# Mutating a nanobody against a SnoaL-like domain-containing protein

The target was a SnoaL-like domain-containing protein from Cupriavidus.

Target sequence: MTDMKSLAERLDRLEAAHAIRALKLRYLRACDDKDPEAMRACFVAEGAHIHYDRIGTFAGRDALVQCFAELACRPTLREMHFAGQGDIRVREDGTAEGSWDLAYLALDDASGSRTFLTGRYLDVYVRVEGAWVIRSTVFTTGLLSAGAG

Starting nanobody, numbered sequentially along the chain: QVQLQESGGGLVQAGGSLRLSCAASGRTFSLSQVGWFRQAPGKEREFVATVYDLFNRTVYADFVKGRFTLSRDNAKNMVYLQMNSLKPEDTAVYYCGAPDYVSLEYRPDTYDYWGQGTQVTVSS

In silico complex, binder last:
């Protein structure tokens, strides 16, 4: 027999997983749509740990957003991020972690280059004032094919 | 943990060319951000060029645009600086450097790892 406390905990976990999937989708769409402020809003205000294999490590969200705005927000660089459903677990301390498989395509019309990339995000999420945000994100590259067109 | 080693310096006459190499080792460093700096006697180390990995973006100091070309070989963890139309004013020790964190600042104090340097001497 399931008691009310157990049901509430199960619902909280389901709602957390749903909200975190929505958050990750917003992040990936911010990348594709070239929206630096939508990207910034996905992270903790201070202390985000961000490491993207083959791109580098960023000291907090502002460094990432500035780099994205200056280096990736170009009309000729067209990107598409395709993430899987995500494997999400709420921890005992109220934080959450997520594992995401990614397929990524980019076309750079200025240079003619094309990139196909796969890999995996390992993310940590926290709730700040009732909303989930990314505290840590680490991307490890799987397959990489890149070249000029 | 990150090690950088420059090579390819030497003596060359004005108008000549040299190709500098920066060999990088260390898992977290490869394919990230690598920059070239130079230091003439009695002067501060100054920015020459940098490459940002994956975006294939390079930034050059104004005084070397059109004469220097930065490239990389990810398979060998090598970054190259092709220097053409060299002038006596280009005489300096050239260093490659890398930061712990990606940076859009072109100052030596934002870089954490440095090679030993390679001397470039351009005679009149």
């Amino acid at each position: 027999m399931t008691d009310m406390k157990s049901l509430a905990e199960r619902l909280d976990r389901l709602e957390a997983a749903h909200a975190i999937r929505a958050l990750k989708l917003r992040y990936l769409r911010a990348c594709d749509d070239k929206d630096p402020e939508a990207m910034r809003a996905c992270f903790v205000a201070e202390g985000a740990h961000i490491h993207y294999d083959r791109i580098g490590t960023f000291a907090g969200r502002d460094a990432l957003v500035q780099c994205f705005a200056e280096l990736a927000c170009r009309p000729t660089l067209r990107e598409m991020h395709f993430a899987g459903q995500g494997d999400i677990r709420v921890r005992e301390d109220g934080t959450a972690e997520g594992s995401w498989d990614l397929a990524y395509l980019a076309l750079d019309d200025a240079s003619g280059s094309r990139t196909f990339l796969t890999g995996r995000y390992l993310d940590v999420y926290v709730r700040v004032e009732g909303a989930w945000v990314i505290r840590s994100t680490v991307f490890t590259t799987g397959l990489l094919s890149a070249g000029a067109g | 943990q990150v090690q950088l080693q420059e090579s390819g310096g030497g003596l060359v006459q004005a108008g000549g060319s040299l190709r500098l190499s920066c060999a990088a080792s260390g898992r977290t460093f490869s394919l990230s951000q690598v920059g070239w700096f130079r230091q003439a006697p009695g002067k501060e180390r100054e920015f020459v060029a940098t490459v940002y990995d994956l975006f294939n973006r390079t930034v050059y100091a104004d005084f070397v645009k059109g004469r220097f070309t930065l490239s990389r070989d990810n398979a060998k963890n090598m970054v190259y600086l092709q220097m053409n139309s060299l002038k006596p004013e280009d005489t300096a020790v050239y260093y490659c450097g890398a930061p712990d964190y990606v940076s859009l600042e072109y100052r030596p104090d934002t870089y954490d790892y440095w090679g030993q340097g390679t001397q470039v001497t351009v005679s009149s």

All structures and binding effects described here were model predictions, and experiments might show something different.

1. The first round, p.Leu54Val/p.Tyr101Met, was expected to leave affinity about the same. In the binder's CDR2, Val54 kept leucine's contact with target Ile55 and added Arg54, while in CDR3, Met101 held target Thr57 and Ala59 but lost Phe58. Binder Phe55 also gained target Ile55 and Cys67, so gains may have offset losses. The starting design remained the parent sequence.

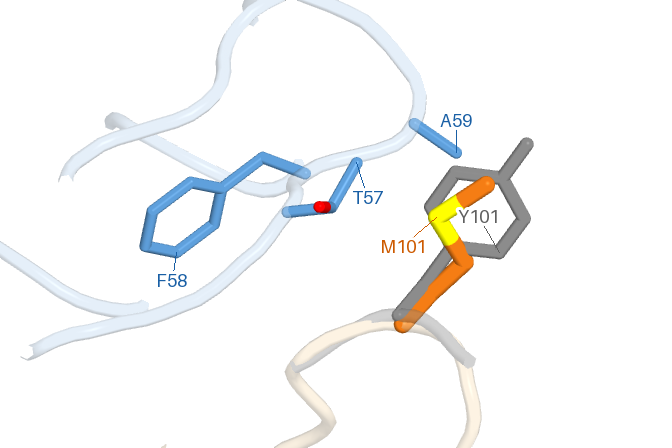
Mutation p.Tyr101Met beside target Thr57, Phe58 and Ala59, with the old side chain gray, the new one orange and target residues blue. The close-ups each come from a single predicted structure, whose polar contacts are dashed; the description keeps to bonds found in a majority of the models.

2. The pair p.Asp53Glu/p.Val102Thr was expected to reduce affinity greatly and was discarded. Binder Asp53 had rested against target Arg54, and Val102 against target Gly56 and Phe58, its backbone hydrogen-bonded to that of Thr57. The mutant could not be placed reliably. Threonine may have put a hydroxyl where a methyl fitted better, but neither mutation was tested alone.

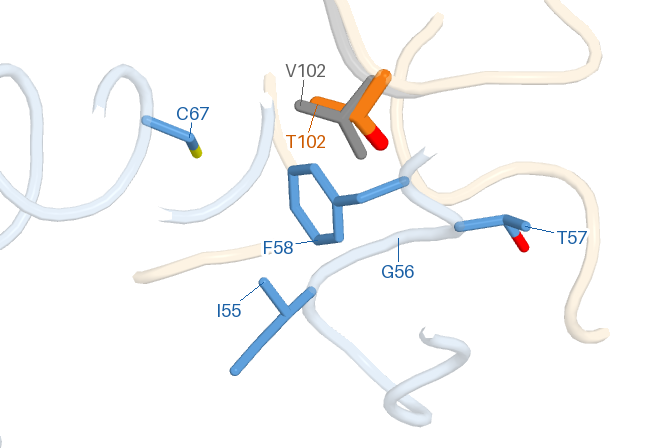
Mutation p.Val102Thr with target Gly56, Thr57 and Phe58.

3. With p.Phe55Tyr, predicted affinity hardly moved, and the parent sequence stood. The ring still met target Ala72 and Leu77 but exchanged Leu71 for Glu79, suggesting room for a hydroxyl without any benefit from it.

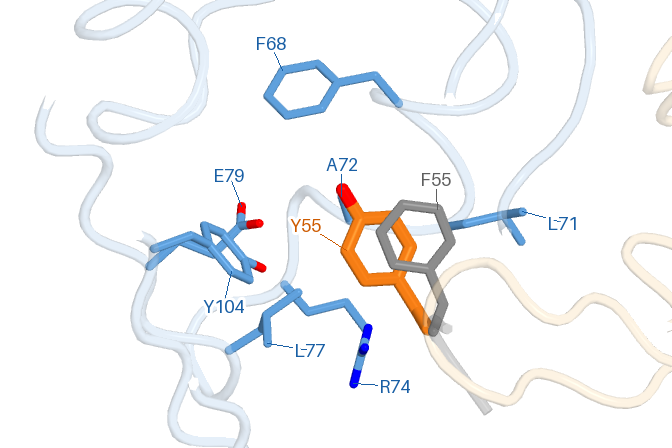
Mutation p.Phe55Tyr among target Leu71, Ala72, Leu77 and Glu79.

4. A large reduction in affinity was expected from p.Ser32Lys/p.Tyr101Leu, which was dropped. Ser32, in the binder's CDR1, had only grazed target Ile55 and Gly56, whereas binder Tyr101 had covered target Thr57, Phe58 and Ala59. No dependable complex emerged, so crowding by lysine and loss of the ring remained only possible causes.

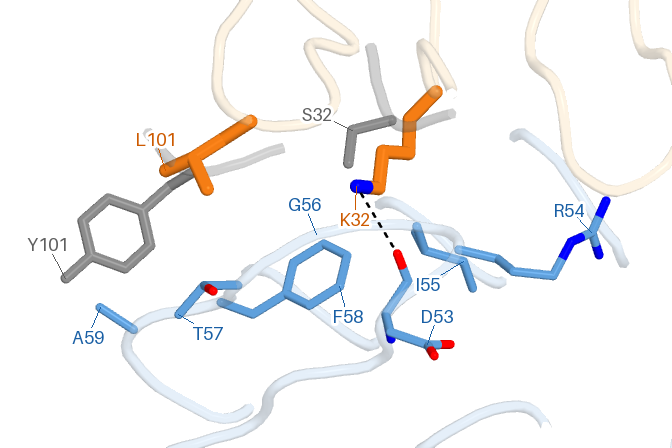
Mutations p.Ser32Lys/p.Tyr101Leu along the target stretch from Asp53 to Ala59.

5. Next, p.Tyr52Glu/p.Leu104Gly was expected to reduce affinity sharply and was not kept. Both original residues had leaned on target Leu71, with Leu104 also reaching Gln66 and Glu70 on that helix. The mutant's position was uncertain, but introducing a charge and removing a side chain plausibly stripped away hydrophobic cover.

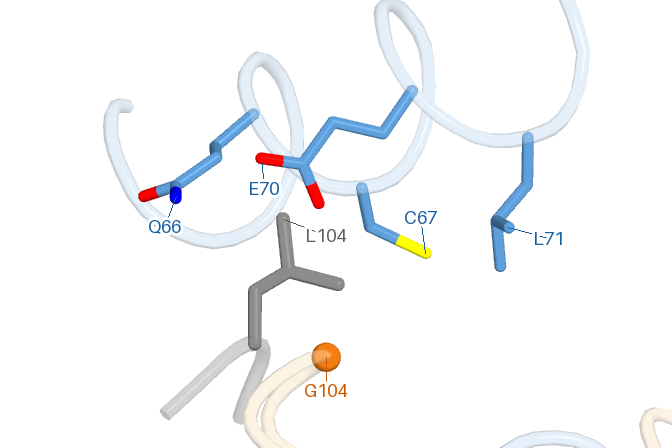
Mutation p.Leu104Gly facing target Gln66, Cys67, Glu70 and Leu71.

6. Little change in affinity was predicted for p.Arg57Asn. Asparagine preserved the contact with target Leu71 and removed a positive charge near target Arg74. Relieving that repulsion was apparently insufficient here, and the parent sequence kept arginine.

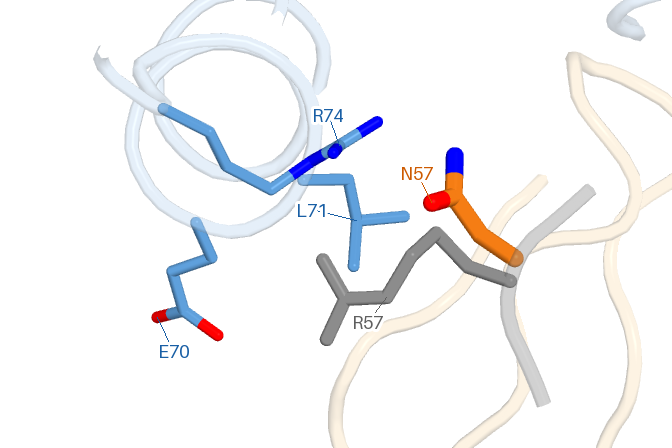
Mutation p.Arg57Asn near target Glu70, Leu71 and Arg74.

7. The mutation p.Asp53Leu was expected to enhance affinity. Old and new side chains both lay against target Arg54, so the contacts alone did not explain the gain. Leucine may have suited the arginine's hydrocarbon stem while costing less than a carboxylate to withdraw from water. This variant became the parent sequence.

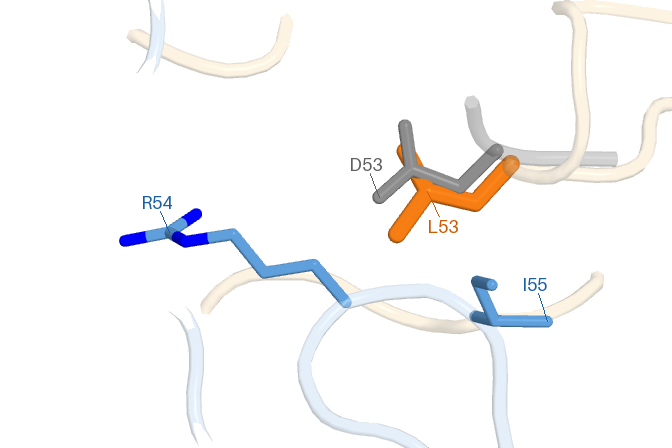
Mutation p.Asp53Leu beside target Arg54 and Ile55.

8. Together, p.Leu53Asp/p.Arg57Lys were expected to reduce affinity and were set aside. The restored Asp53 formed a salt bridge with target Arg54. Lys57 still touched target Leu71 but lacked the hydrogen bond to its backbone and the Arg74 contact that arginine made in this parent sequence. The salt bridge apparently could not offset those losses and the removal of leucine.

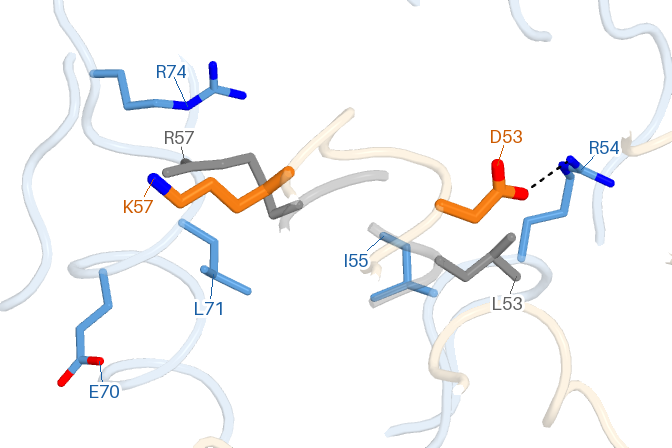
Mutations p.Leu53Asp/p.Arg57Lys with target Arg54, Ile55, Leu71 and Arg74.

9. For p.Ser32Gly/p.Tyr101Val, the prediction was reduced affinity, leaving the parent sequence unchanged. Gly32, like serine, only brushed the target. Val101 retained target Thr57 and Ala59 but lost Phe58, a plausible cost of the smaller side chain, although this round did not isolate it.

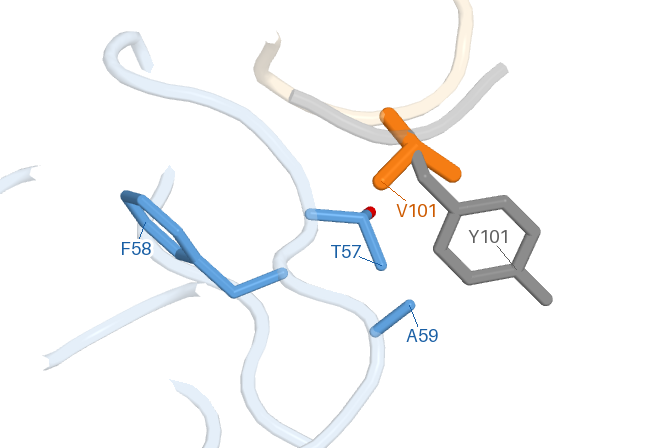
Mutation p.Tyr101Val against target Thr57, Phe58 and Ala59.

10. The combination p.Ser32Gly/p.Arg57Asn was expected to enhance affinity and became the parent sequence. Asn57 kept the packing and backbone hydrogen bond with target Leu71 without placing a like charge beside Arg74. Gly32 remained marginal to target Ile55 and Gly56, though it may have let CDR1 adjust. Asn57 had been neutral in an earlier background, so neither mutation could take sole credit.

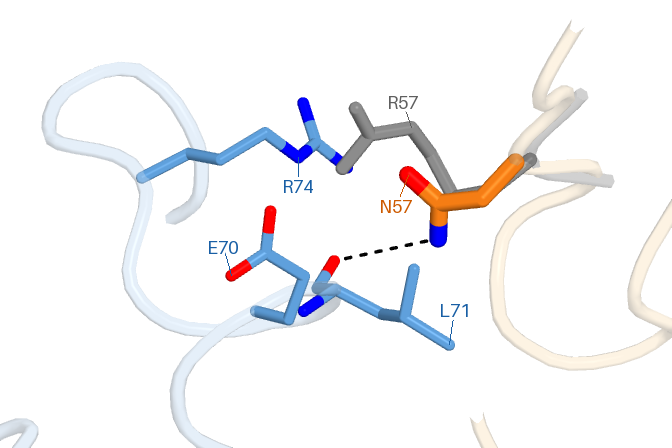
Mutation p.Arg57Asn alongside target Glu70, Leu71 and Arg74.

11. Predicted affinity fell steeply with p.Asn57Glu, so asparagine stayed. Glutamate formed a salt bridge with target Arg74 but gave up both packing and hydrogen bonding at Leu71. Binder Leu53, Leu54 and Phe55 also lost target Arg54, Leu71 and Leu77, respectively. The charge pair seemed to come at the expense of CDR2's overall fit.

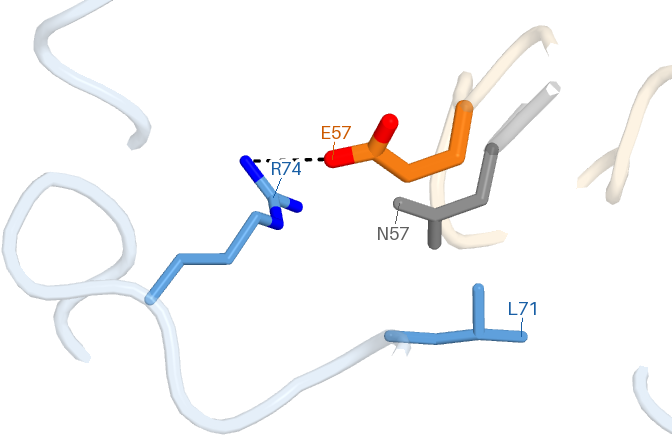
Mutation p.Asn57Glu with target Leu71 and Arg74.

12. In this round, p.Tyr101Asn was expected to reduce affinity and was rejected. Asparagine touched target Gly56 and Thr57, hydrogen-bonding to the latter's backbone, but left Phe58 and Ala59. The nanobody shifted, gaining some contacts while its Leu53 lost target Arg54 and its Leu54 and Asn57 lost packing against target Leu71. The tyrosine's broad surface appeared more useful than the new bond.

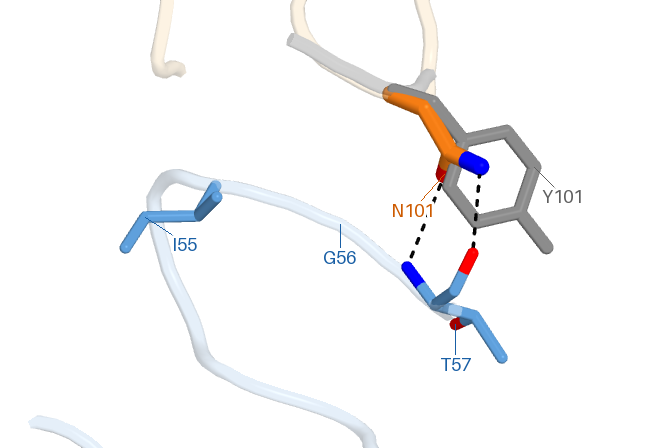
Mutation p.Tyr101Asn near target Ile55, Gly56 and Thr57, with the old binder laid onto the new pose.

13. Affinity was expected to stay roughly level with p.Asn57Tyr, and the parent sequence was retained. The ring lay against target Leu71 and Arg74 without asparagine's hydrogen bond. Binder Phe55 and Val102 gained hydrophobic contacts while Leu53 and Leu54 lost some packing, perhaps an even trade.

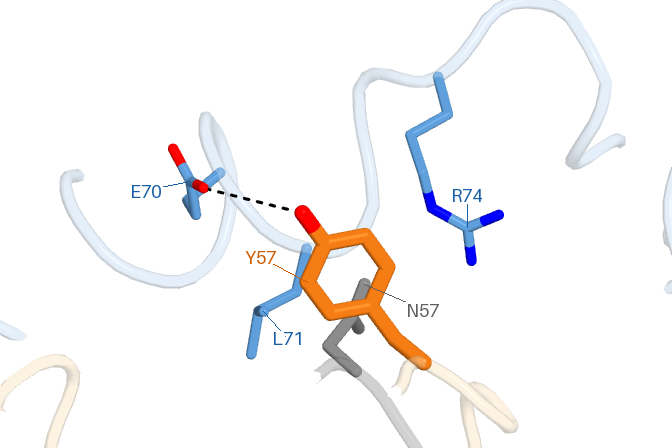
Mutation p.Asn57Tyr beside target Glu70, Leu71 and Arg74.

14. The pair p.Asn56His/p.Tyr101Asn was expected to reduce affinity and went no further. Binder Asn56 had lacked a stable partner, whereas histidine touched target Ser113 and hydrogen-bonded to Thr115. However, Asn101 again left target Phe58 and Ala59, and the nanobody shifted. The histidine's contacts evidently did not rescue the loss of tyrosine.

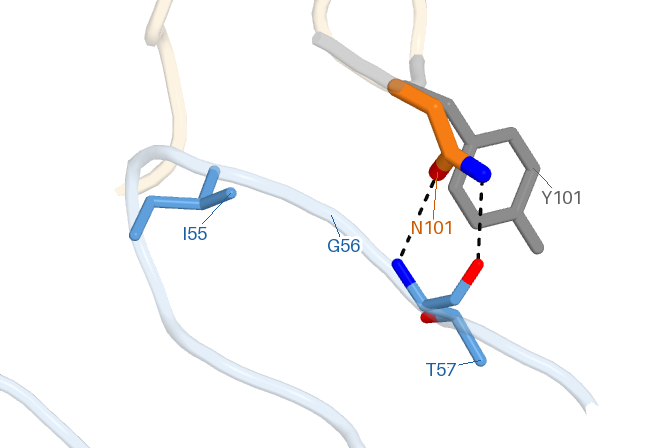
Mutation p.Tyr101Asn by target Ile55, Gly56 and Thr57, with the old binder superimposed on the new pose.

15. With p.Tyr52Ile/p.Tyr101Val, affinity was expected to drop greatly, and neither mutation was kept. Ile52 still met target Leu71, but Val101 lay against target Gly56 and Phe58, abandoning Thr57 and Ala59. The binder moved, separating its Leu53 from target Arg54 and its Leu54 from target Leu71. Replacing both rings with branched, smaller side chains may have unseated it.

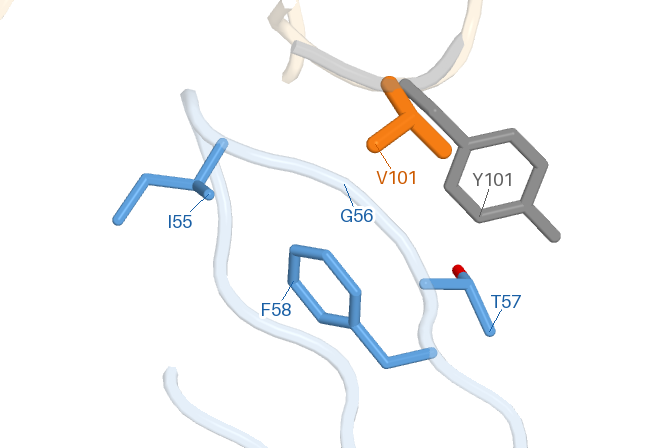
Mutation p.Tyr101Val along target Ile55 to Phe58, with the old binder overlaid on the new pose.

16. Enhanced affinity was expected from p.Leu53Trp, which entered the parent sequence. Tryptophan kept target Arg54 and extended to Ile55. Binder Phe55 also gained target Glu79, and binder Asn57 hydrogen-bonded to target Arg74. The broad indole probably offered more packing surface, and such rings can interact favorably with arginine's positive charge.

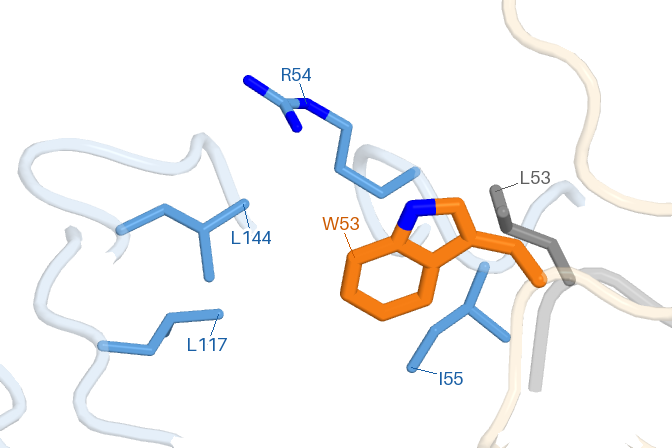
Mutation p.Leu53Trp among target Arg54, Ile55, Leu117 and Leu144.

17. The combination p.Tyr52Ile/p.Ser103Tyr was expected to reduce affinity severely and was discarded. Ile52 retained target Leu71, while position 103 traded a glancing contact with target Cys67 for one with Ala59. Binder Trp53 lost target Ile55, and binder Phe55 exchanged target Leu77 and Glu79 for Ile55 and Leu71. Both Ile52 variants thus fared very poorly, casting suspicion on that mutation without isolating it.

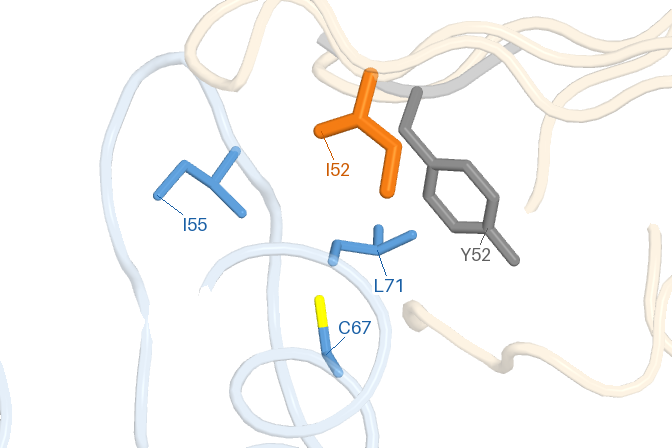
Mutation p.Tyr52Ile with target Ile55, Cys67 and Leu71.

18. Repeated on the Trp53 parent sequence, p.Tyr101Asn was again expected to reduce affinity and was not adopted. Asparagine kept only target Ala59, losing Thr57 and Phe58, which reinforced the inference that this position benefited from spanning the whole stretch.

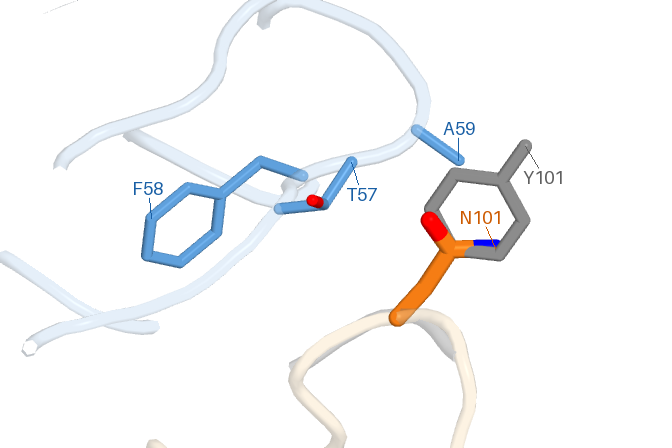
Mutation p.Tyr101Asn facing target Thr57, Phe58 and Ala59.

The best design came from round 16 and carried p.Ser32Gly/p.Asp53Trp/p.Arg57Asn relative to the start. Its interface was modelled with confidence, and its predicted affinity was greatly enhanced.

Final sequence: QVQLQESGGGLVQAGGSLRLSCAASGRTFSLGQVGWFRQAPGKEREFVATVYWLFNNTVYADFVKGRFTLSRDNAKNMVYLQMNSLKPEDTAVYYCGAPDYVSLEYRPDTYDYWGQGTQVTVSS

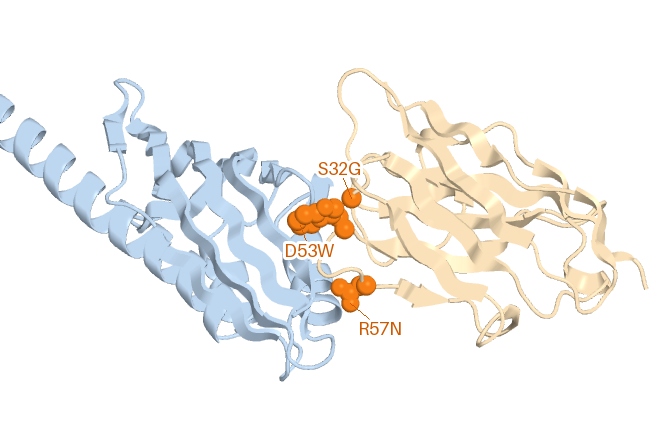
The whole final complex, with the target pale blue, the binder pale orange and side chains differing from the start as orange spheres.

Overall, the predictions favored hydrophobic and aromatic packing across target Arg54 to Ala59 and around the helix bearing Leu71. On the first surface, binder position 53 did best with a large, mostly nonpolar side chain, tryptophan surpassing leucine and leucine surpassing aspartate. Binder Tyr101 spanned target Thr57 to Ala59, while Val102 paired its backbone with target Thr57. On the second, binder Tyr52, Leu54 and Leu104 gathered around target Leu71, and either phenylalanine or tyrosine at position 55 reached target Ala72 and Leu77. Neutral Asn57, adopted together with Gly32, hydrogen-bonded to target Arg74 and the Leu71 backbone.

The predictions disfavored glutamate at binder position 57 and asparagine at 101, where only a methionine-containing variant matched tyrosine. Replacing Tyr52, Val102 or Leu104 also looked risky, although that evidence came only from paired mutations. New salt bridges and hydrogen bonds did not pay when the surrounding packing was lost.